Q: What stands out at this site on the target, the Fe-S cluster assembly iron-binding protein IscA from Clostridiaceae?

A: A phenylalanine, set among lysines on a helix.

Q: Here is the target sequence: MEVKMDQTTYEYVKKKGGKISIDLMIPKGCCGGSMIPNIIFNHPPEKKMFKFHKLTYEDLEIYVDKVMDFRDNMVELKLKKKMLIKDIELPTLQLL

And here is the starting binder, a nanobody: QVQLVESGGGLVQPGGSLRLSCAASGFDFGLSLMNWVRQPPGKGLEWVSGIFPVMNKITYADSVEGRFTIIRDNDKKMVYLQMTSLKTEDTAVYYCAREPLTWDEEYYDDLDVEGQGTQVTVSS

Predicted complex (target, then binder):
Amino acid sequence: MEVKMDQTTYEYVKKKGGKISIDLMIPKGCCGGSMIPNIIFNHPPEKKMFKFHKLTYEDLEIYVDKVMDFRDNMVELKLKKKMLIKDIELPTLQLL
Amino acid sequence: QVQLVESGGGLVQPGGSLRLSCAASGFDFGLSLMNWVRQPPGKGLEWVSGIFPVMNKITYADSVEGRFTIIRDNDKKMVYLQMTSLKTEDTAVYYCAREPLTWDEEYYDDLDVEGQGTQVTVSS
């Protein structure tokens, strides 16, 4: 499994501590089958570590839940800025 | 309280089949990602398969894909693992694990592996 990101995304993750964990969640108060990425700027809890891929991008640690599928087995991280809100998007994530 | 009861393990020969069962109670089964995990002799936990509560999305570890099938029954609150073409390296204690998908900061690290597990031994 490979990781891809642009320089802006790299610098943002590095600024947040150089570690990022990615899994899925259903938003609180939202029912009806929606799932969204859950992003934490740290390693996963030790209890869950075994169910995450540990990936490296330069000096970053990227943890991805093994239950997630990505197009071409490649995890792309993309920082999006909308007004004053920053968010990490996963363009290659497949929820089907 | 969360309860997960695994059953259906046993001794089989290579190439054989088994069907594991997991009876679940004490949580919102319809909002949980249900997993099978296993612990081979002398090793740590290894993730096997997951089945999402929505869209019936299913994922497998590469080592079992094409041989194992995970099934969930929301009415009975059951998860099954149909194992075929078993290999000696599949020998392990198998656990059913509940993972809540509703975000709650005090439960982020929840992965409930509460059962005794069920032993699968693949040997000649």

How do they meet?

A: That phenylalanine, target Phe50, lies against binder Val37, Leu45, Trp47 and Leu111. Binder Glu99 forms salt bridges with target Lys48 and Lys51, and binder Lys57 with target Asp69. Numbering runs sequentially along each chain, without an antibody scheme. All structures, and all verdicts on whether binding rises, falls or holds, are computed rather than measured.

Q: The first design mutates binder Met55 to Thr and Leu111 to Met. What happens?

A: Met55 rests on target Leu95 and Leu96, and Leu111 on target Lys48 and Phe50. The pair is favored by the calculation and becomes the current lead. Thr55 keeps only Leu96 and Met111 only Lys48, while binder Leu33 gains target Met35 and binder Lys57 packs against its partner Asp69. This trade does not clearly explain the gain.

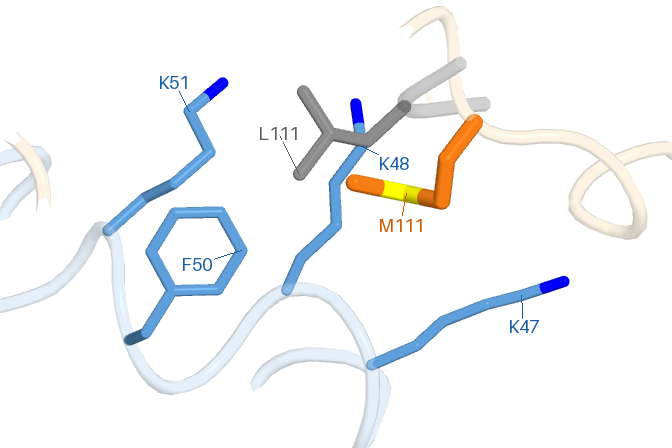
Leu111 to Met, with the old side chain gray, the new one orange, and target residues including Lys48 and Phe50 blue. Dashes in these pictures mark polar contacts in a single prediction; the text counts only contacts that most of the models share.

Q: What about Lys57 to Ser with Asp109 to Trp?

A: Lys57 pairs with target Asp69 and touches Leu96, while the Asp109 backbone hydrogen-bonds to target Lys47. Computed binding goes down. Both new residues only graze the target, so the lost salt bridge and hydrogen bond are plausible causes.

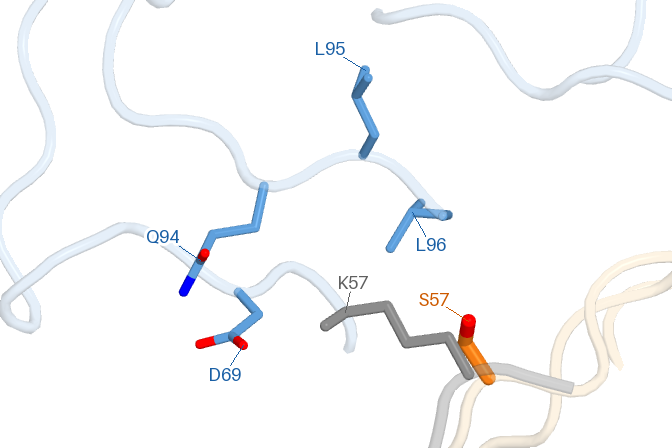
Lys57 to Ser, near target Asp69 and Leu96.

Q: And Phe52 to Ile, Thr55 to Leu and Lys57 to Phe?

A: Binder Phe52 covers target Leu24, Met35 and Val67; Thr55 and Lys57 meet target Leu96, and Lys57 also Asp69. The design is strongly disfavored. No reliable bound arrangement emerges, so contacts cannot identify a cause.

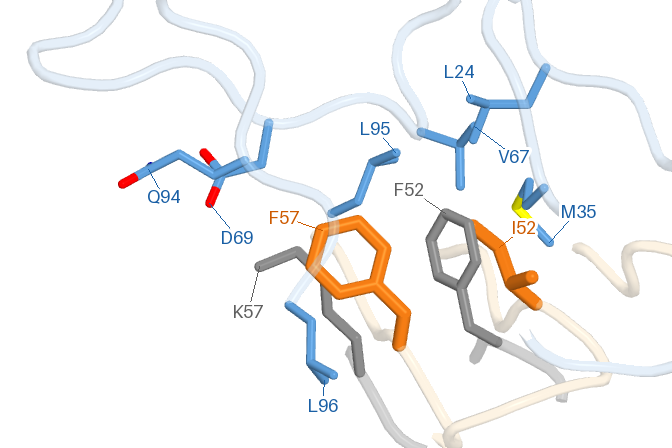
Phe52 to Ile and Lys57 to Phe, with target Leu24, Met35, Val67 and Asp69.

Q: How do Leu31 to His, Trp103 to Tyr and Tyr108 to Trp fare?

A: Leu31 lies on target Gly32 and Gly33, Trp103 brushes target Asn38, and Tyr108 rests on target Pro45. Computed binding is about unchanged, so the current lead stays. His31 keeps both glycines, Tyr103 gains target Met25, and Trp108 nearly leaves Pro45; the effects may cancel.

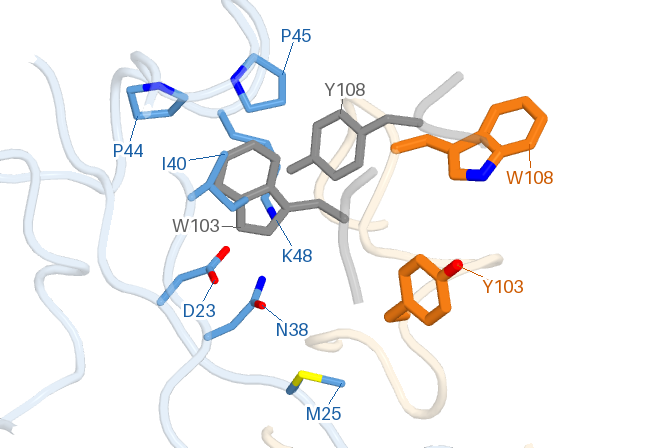
Tyr108 to Trp and Trp103 to Tyr, near target Met25, Asn38 and Pro45.

Q: What of Phe52 to Leu, Trp103 to Gly and Met111 back to Leu?

A: Phe52 sits on target Leu24, Met35 and Val67, Trp103 hardly reaches target Asn38, and Met111 touches target Lys48. The mutations are predicted to stabilize the complex, and all carry forward. Leu52 contacts target Leu24, Met35 and Leu96, Gly103 grazes target Met25, and Leu111 spans target Lys48, Phe50 and Lys51. The leucines may fit better, and the tryptophan probably contributed little, but no mutation is isolated.

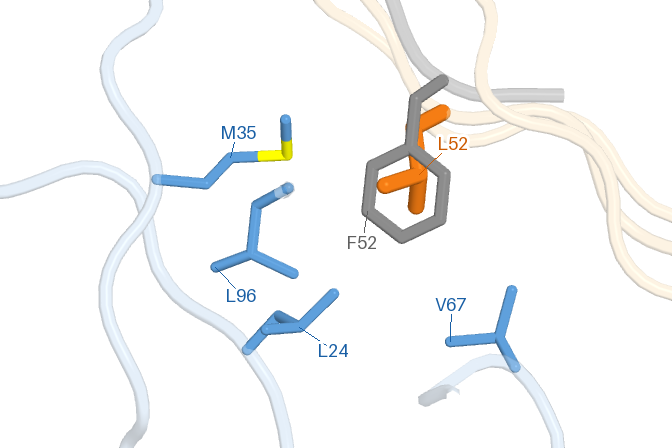
Phe52 to Leu, among target Leu24, Met35, Val67 and Leu96.

Q: Suppose we change Leu31 to Pro and Glu99 to Asp?

A: Leu31 skims target Ile26 and Gly33; Glu99 bridges target Lys48 and Lys51, near the like-charged Asp65. The calculation is essentially indifferent, and neither mutation is kept. Pro31 remains marginal. The shorter Asp99 bridges only Lys51, but binder Asp110 picks up Lys48, perhaps compensating.

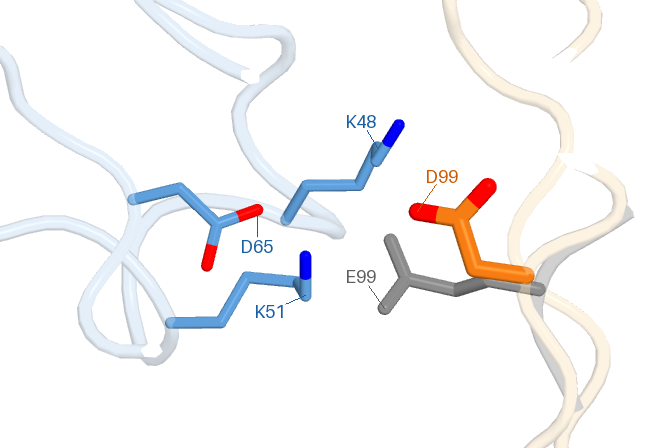
Glu99 to Asp, with target Lys48, Lys51 and Asp65.

Q: And Leu33 to Ile with Thr102 to Val?

A: Leu33 contacts target Val67, and Thr102 just reaches target Ile26. Computed binding drops sharply. Ile33 adds target Leu24 and Met35, Val102 still grazes Ile26, and binder Asp109 loses its backbone hydrogen bond to target Lys48. These contacts hardly explain so large a fall.

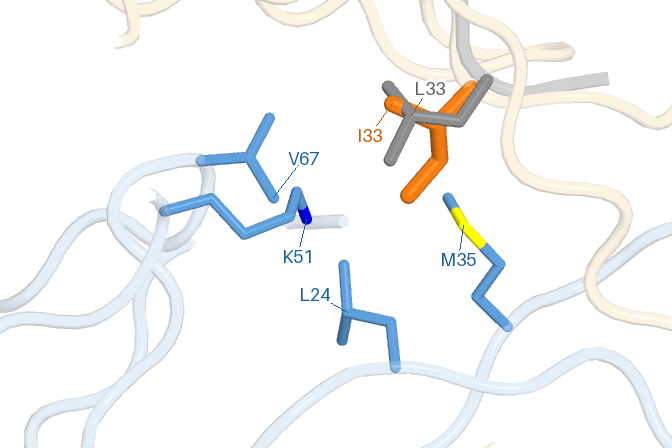
Leu33 to Ile, near target Leu24, Met35 and Val67.

Q: What comes of Pro53 to Tyr, Lys57 to Met and Asp110 to Ile?

A: Pro53 rests on target Met35, while Lys57 and Asp110 form salt bridges with target Asp69 and Lys47, respectively. The set is computed to be very unfavorable. Tyr53 finds no lasting partner, Met57 turns to target Leu24, Met35 and Val67, and Ile110 brushes target Lys48. The new hydrophobic packing apparently cannot replace the charge pairs.

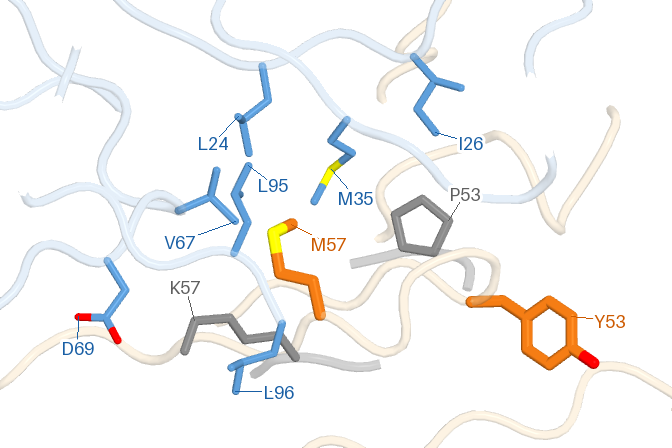
Lys57 to Met and Pro53 to Tyr, with target Leu24, Met35, Val67 and Asp69.

Q: How about Gly103 to Arg and Asp109 to Ser?

A: Gly103 scarcely meets target Met25, and the Asp109 backbone bonds to target Lys48. Computed binding goes up, making this the current lead. Arg103 forms a salt bridge with target Asp23, hydrogen-bonds to the Leu24 backbone, lies along Met25 and pairs backbone to backbone with Ile26. Ser109 keeps the backbone bond to Lys48 and adds another hydrogen bond there. A long, positive side chain seems suited to this strand and its aspartate, though the serine may share the credit.

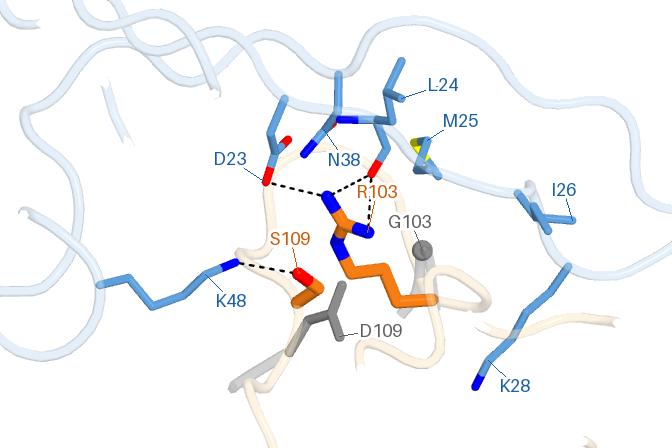
Gly103 to Arg and Asp109 to Ser, with target Asp23, Leu24, Met25, Ile26 and Lys48.

Q: And Asn35 to Trp, Glu99 to Gln and Tyr108 to Trp?

A: Binder Asn35 grazes target Lys51, and Glu99 bridges target Lys48 and Lys51. Tyr108 now nestles against target Ile40, Pro44 and Pro45, hydrogen-bonding to Ser21 and the Asn42 and His43 backbones. The design is predicted to destabilize the complex greatly, and its placement is too uncertain to read. Since Trp108 is tolerated in an earlier design, bulk at 35 or lost charge at 99 seems the likelier cause.

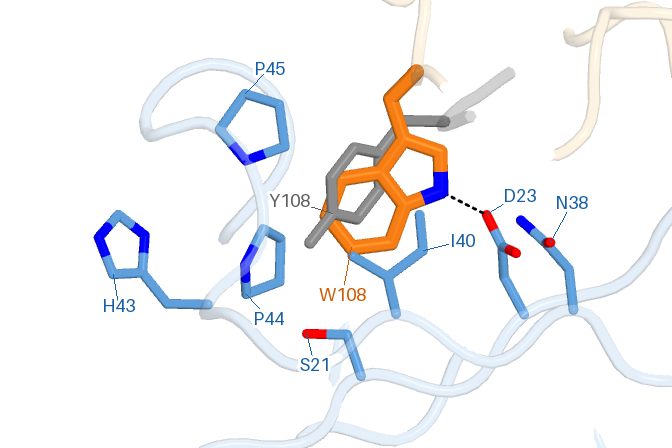
Tyr108 to Trp, near target Ser21, Ile40, Pro44 and Pro45.

Q: What do Glu105 to Leu and Leu111 to Lys do?

A: Glu105 touches target Met25; Leu111 touches target Lys48 and Phe50. The calculation heavily disfavors the pair. Neither replacement holds a steady contact, and binder Trp47 loses target Phe50 and Lys51. Possibly Lys111 is repelled by the target's lysines and disturbs the hydrophobic cluster.

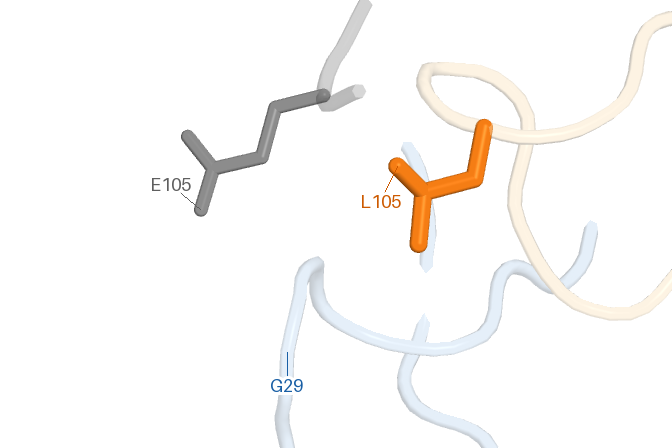
Glu105 to Leu near target Gly29, with the old binder laid onto the new pose.

Q: What about Leu101 to Trp, Asp104 to Tyr and Ser109 to Tyr?

A: Leu101 fits against target Met25, Ile26 and Met35, pairing backbones with Ile26. Asp104 skims target Met25 and Lys28, and Ser109 bonds to target Lys48. Computed binding goes down. Tyr104 packs against Met25 and Lys28, but Trp101 retains only packing on Ile26, and Tyr109 merely brushes target Lys47. The binder shifts and its Arg103 loses target Asp23, suggesting the larger rings fit poorly.

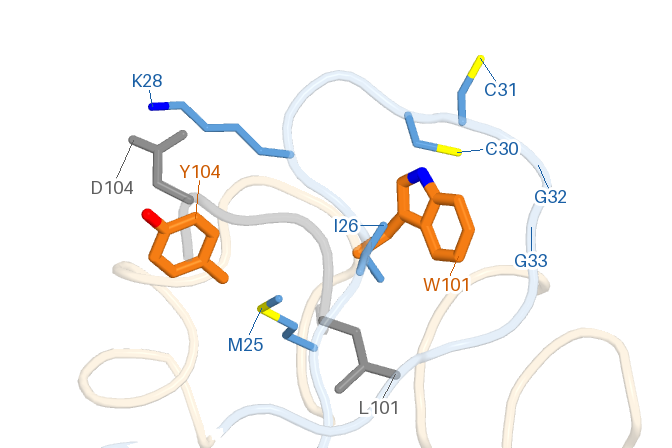
Leu101 to Trp and Asp104 to Tyr near target Met25, Ile26 and Lys28, with the old binder laid onto the new pose.

Q: And Leu101 to Tyr, Glu106 to Phe and Ser109 to Lys?

A: Leu101 and Ser109 start with those same partners, and the Glu106 backbone bonds to target Asn38. This is computed to be unfavorable. Tyr101 keeps only packing on target Ile26, and Phe106 grazes target Met25. Lys109 bonds to target Leu24 and Lys48 but brings like charge near the latter. Again the binder shifts and Arg103 loses its salt bridge, so an aromatic at 101 may be the shared problem.

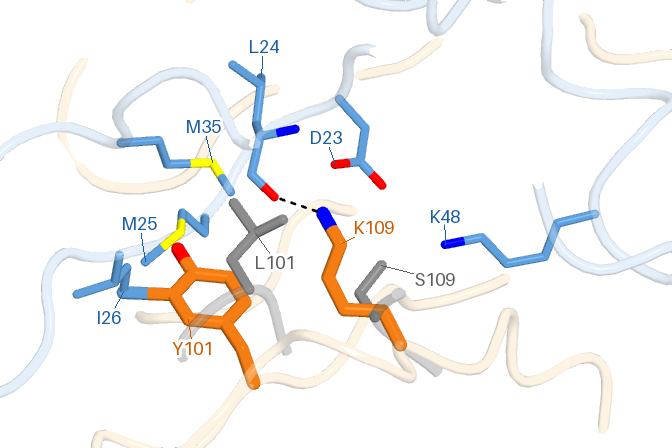
Leu101 to Tyr and Ser109 to Lys, with target Leu24, Ile26, Met35 and Lys48.

Q: How does Arg103 to Tyr with Leu111 to Met compare?

A: Arg103 engages target Asp23 through Ile26, and Leu111 target Lys48 and Phe50. Computed binding falls steeply. Tyr103 lies on target Met25, Pro27 and Lys28, and Met111 on target Phe50 and Lys51. Both residues appear in earlier designs without evident harm, so losing arginine's polar bonds is the likely cost.

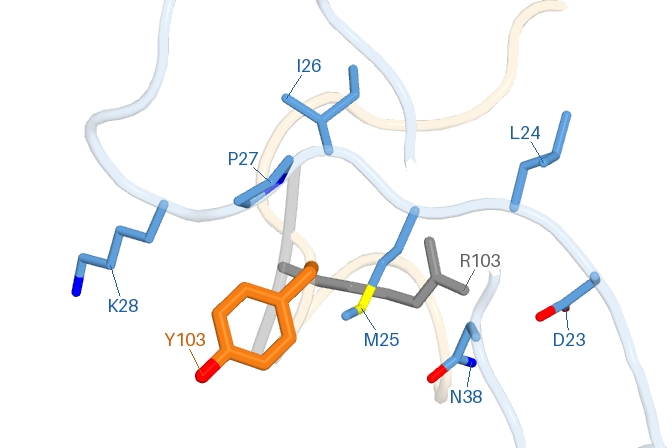
Arg103 to Tyr, along target Asp23 through Lys28.

Q: What happens with Leu33 to Tyr and Glu106 to Gly?

A: Leu33 touches target Val67, and Glu106 bonds through its backbone to target Asn38. The pair is predicted to be strongly destabilizing. Both contacts survive, but binder Trp47 loses its packing on Val67, binder Thr59 its hydrogen bond there, and binder Pro53 its contact with target Met35. Tyrosine may crowd these neighbors.

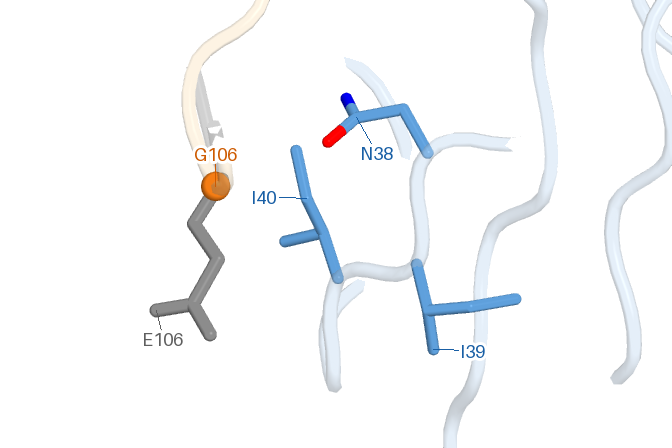
Glu106 to Gly, beside target Asn38, Ile39 and Ile40.

Q: And Leu31 to Gly with Tyr108 to Val?

A: Leu31 brushes target Ile26, while Tyr108 has its network around target Ser21, Ile40 and Asn42 through Pro45. Computed binding holds roughly level, and the current lead stays. Gly31 has no stable contact, and Val108 meets target Pro45, Lys48 and the target's own Phe52. New backbone bonds, from binder Arg103 to target Lys28 and binder Ser109 to target Asp23, may offset the lost network.

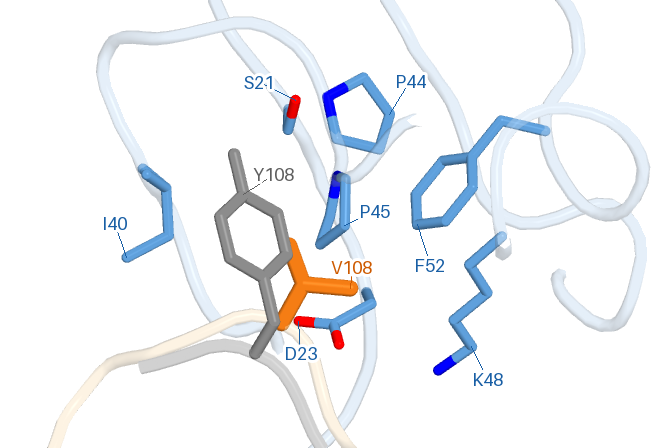
Tyr108 to Val, with target Ser21, Ile40, Pro45, Lys48 and Phe52.

Q: Which design is best overall?

A: The one carrying Phe52 to Leu, Met55 to Thr, Trp103 to Arg and Asp109 to Ser relative to the start. Its computed binding is far better than the starting design's, and its interface is confidently predicted.

Its sequence is: QVQLVESGGGLVQPGGSLRLSCAASGFDFGLSLMNWVRQPPGKGLEWVSGILPVTNKITYADSVEGRFTIIRDNDKKMVYLQMTSLKTEDTAVYYCAREPLTRDEEYYSDLDVEGQGTQVTVSS

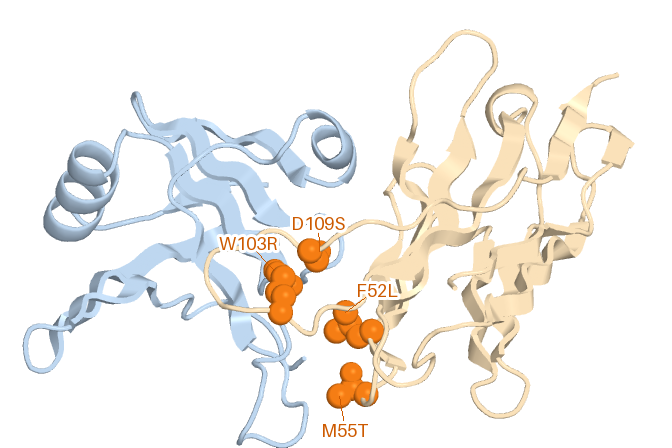
The whole final complex, with the target pale blue, the binder pale orange and side chains that differ from the start as orange spheres.

Q: So what does this target want from a binder?

A: The predictions favor hydrophobic cover for target Phe50, from binder Val37, Leu45, Trp47 and Leu111, and for target Leu24, Met35, Val67 and Leu96, from binder Leu33, Leu52, Pro53 and Thr55. Around these they favor complementary charges: binder Lys57 for target Asp69, an acid at binder 99 for target Lys48 and Lys51, and binder Arg103 for target Asp23. Binder Leu101 pairs backbones with target Ile26, and the small, polar Ser109 bonds to target Lys48.

Binder positions 31 and 108 appear tolerant. The predictions disfavor designs that remove those charges, replace Leu33, put lysine at 111, or add bulk at 101 and 109, though each warning rests on mutations made in combination.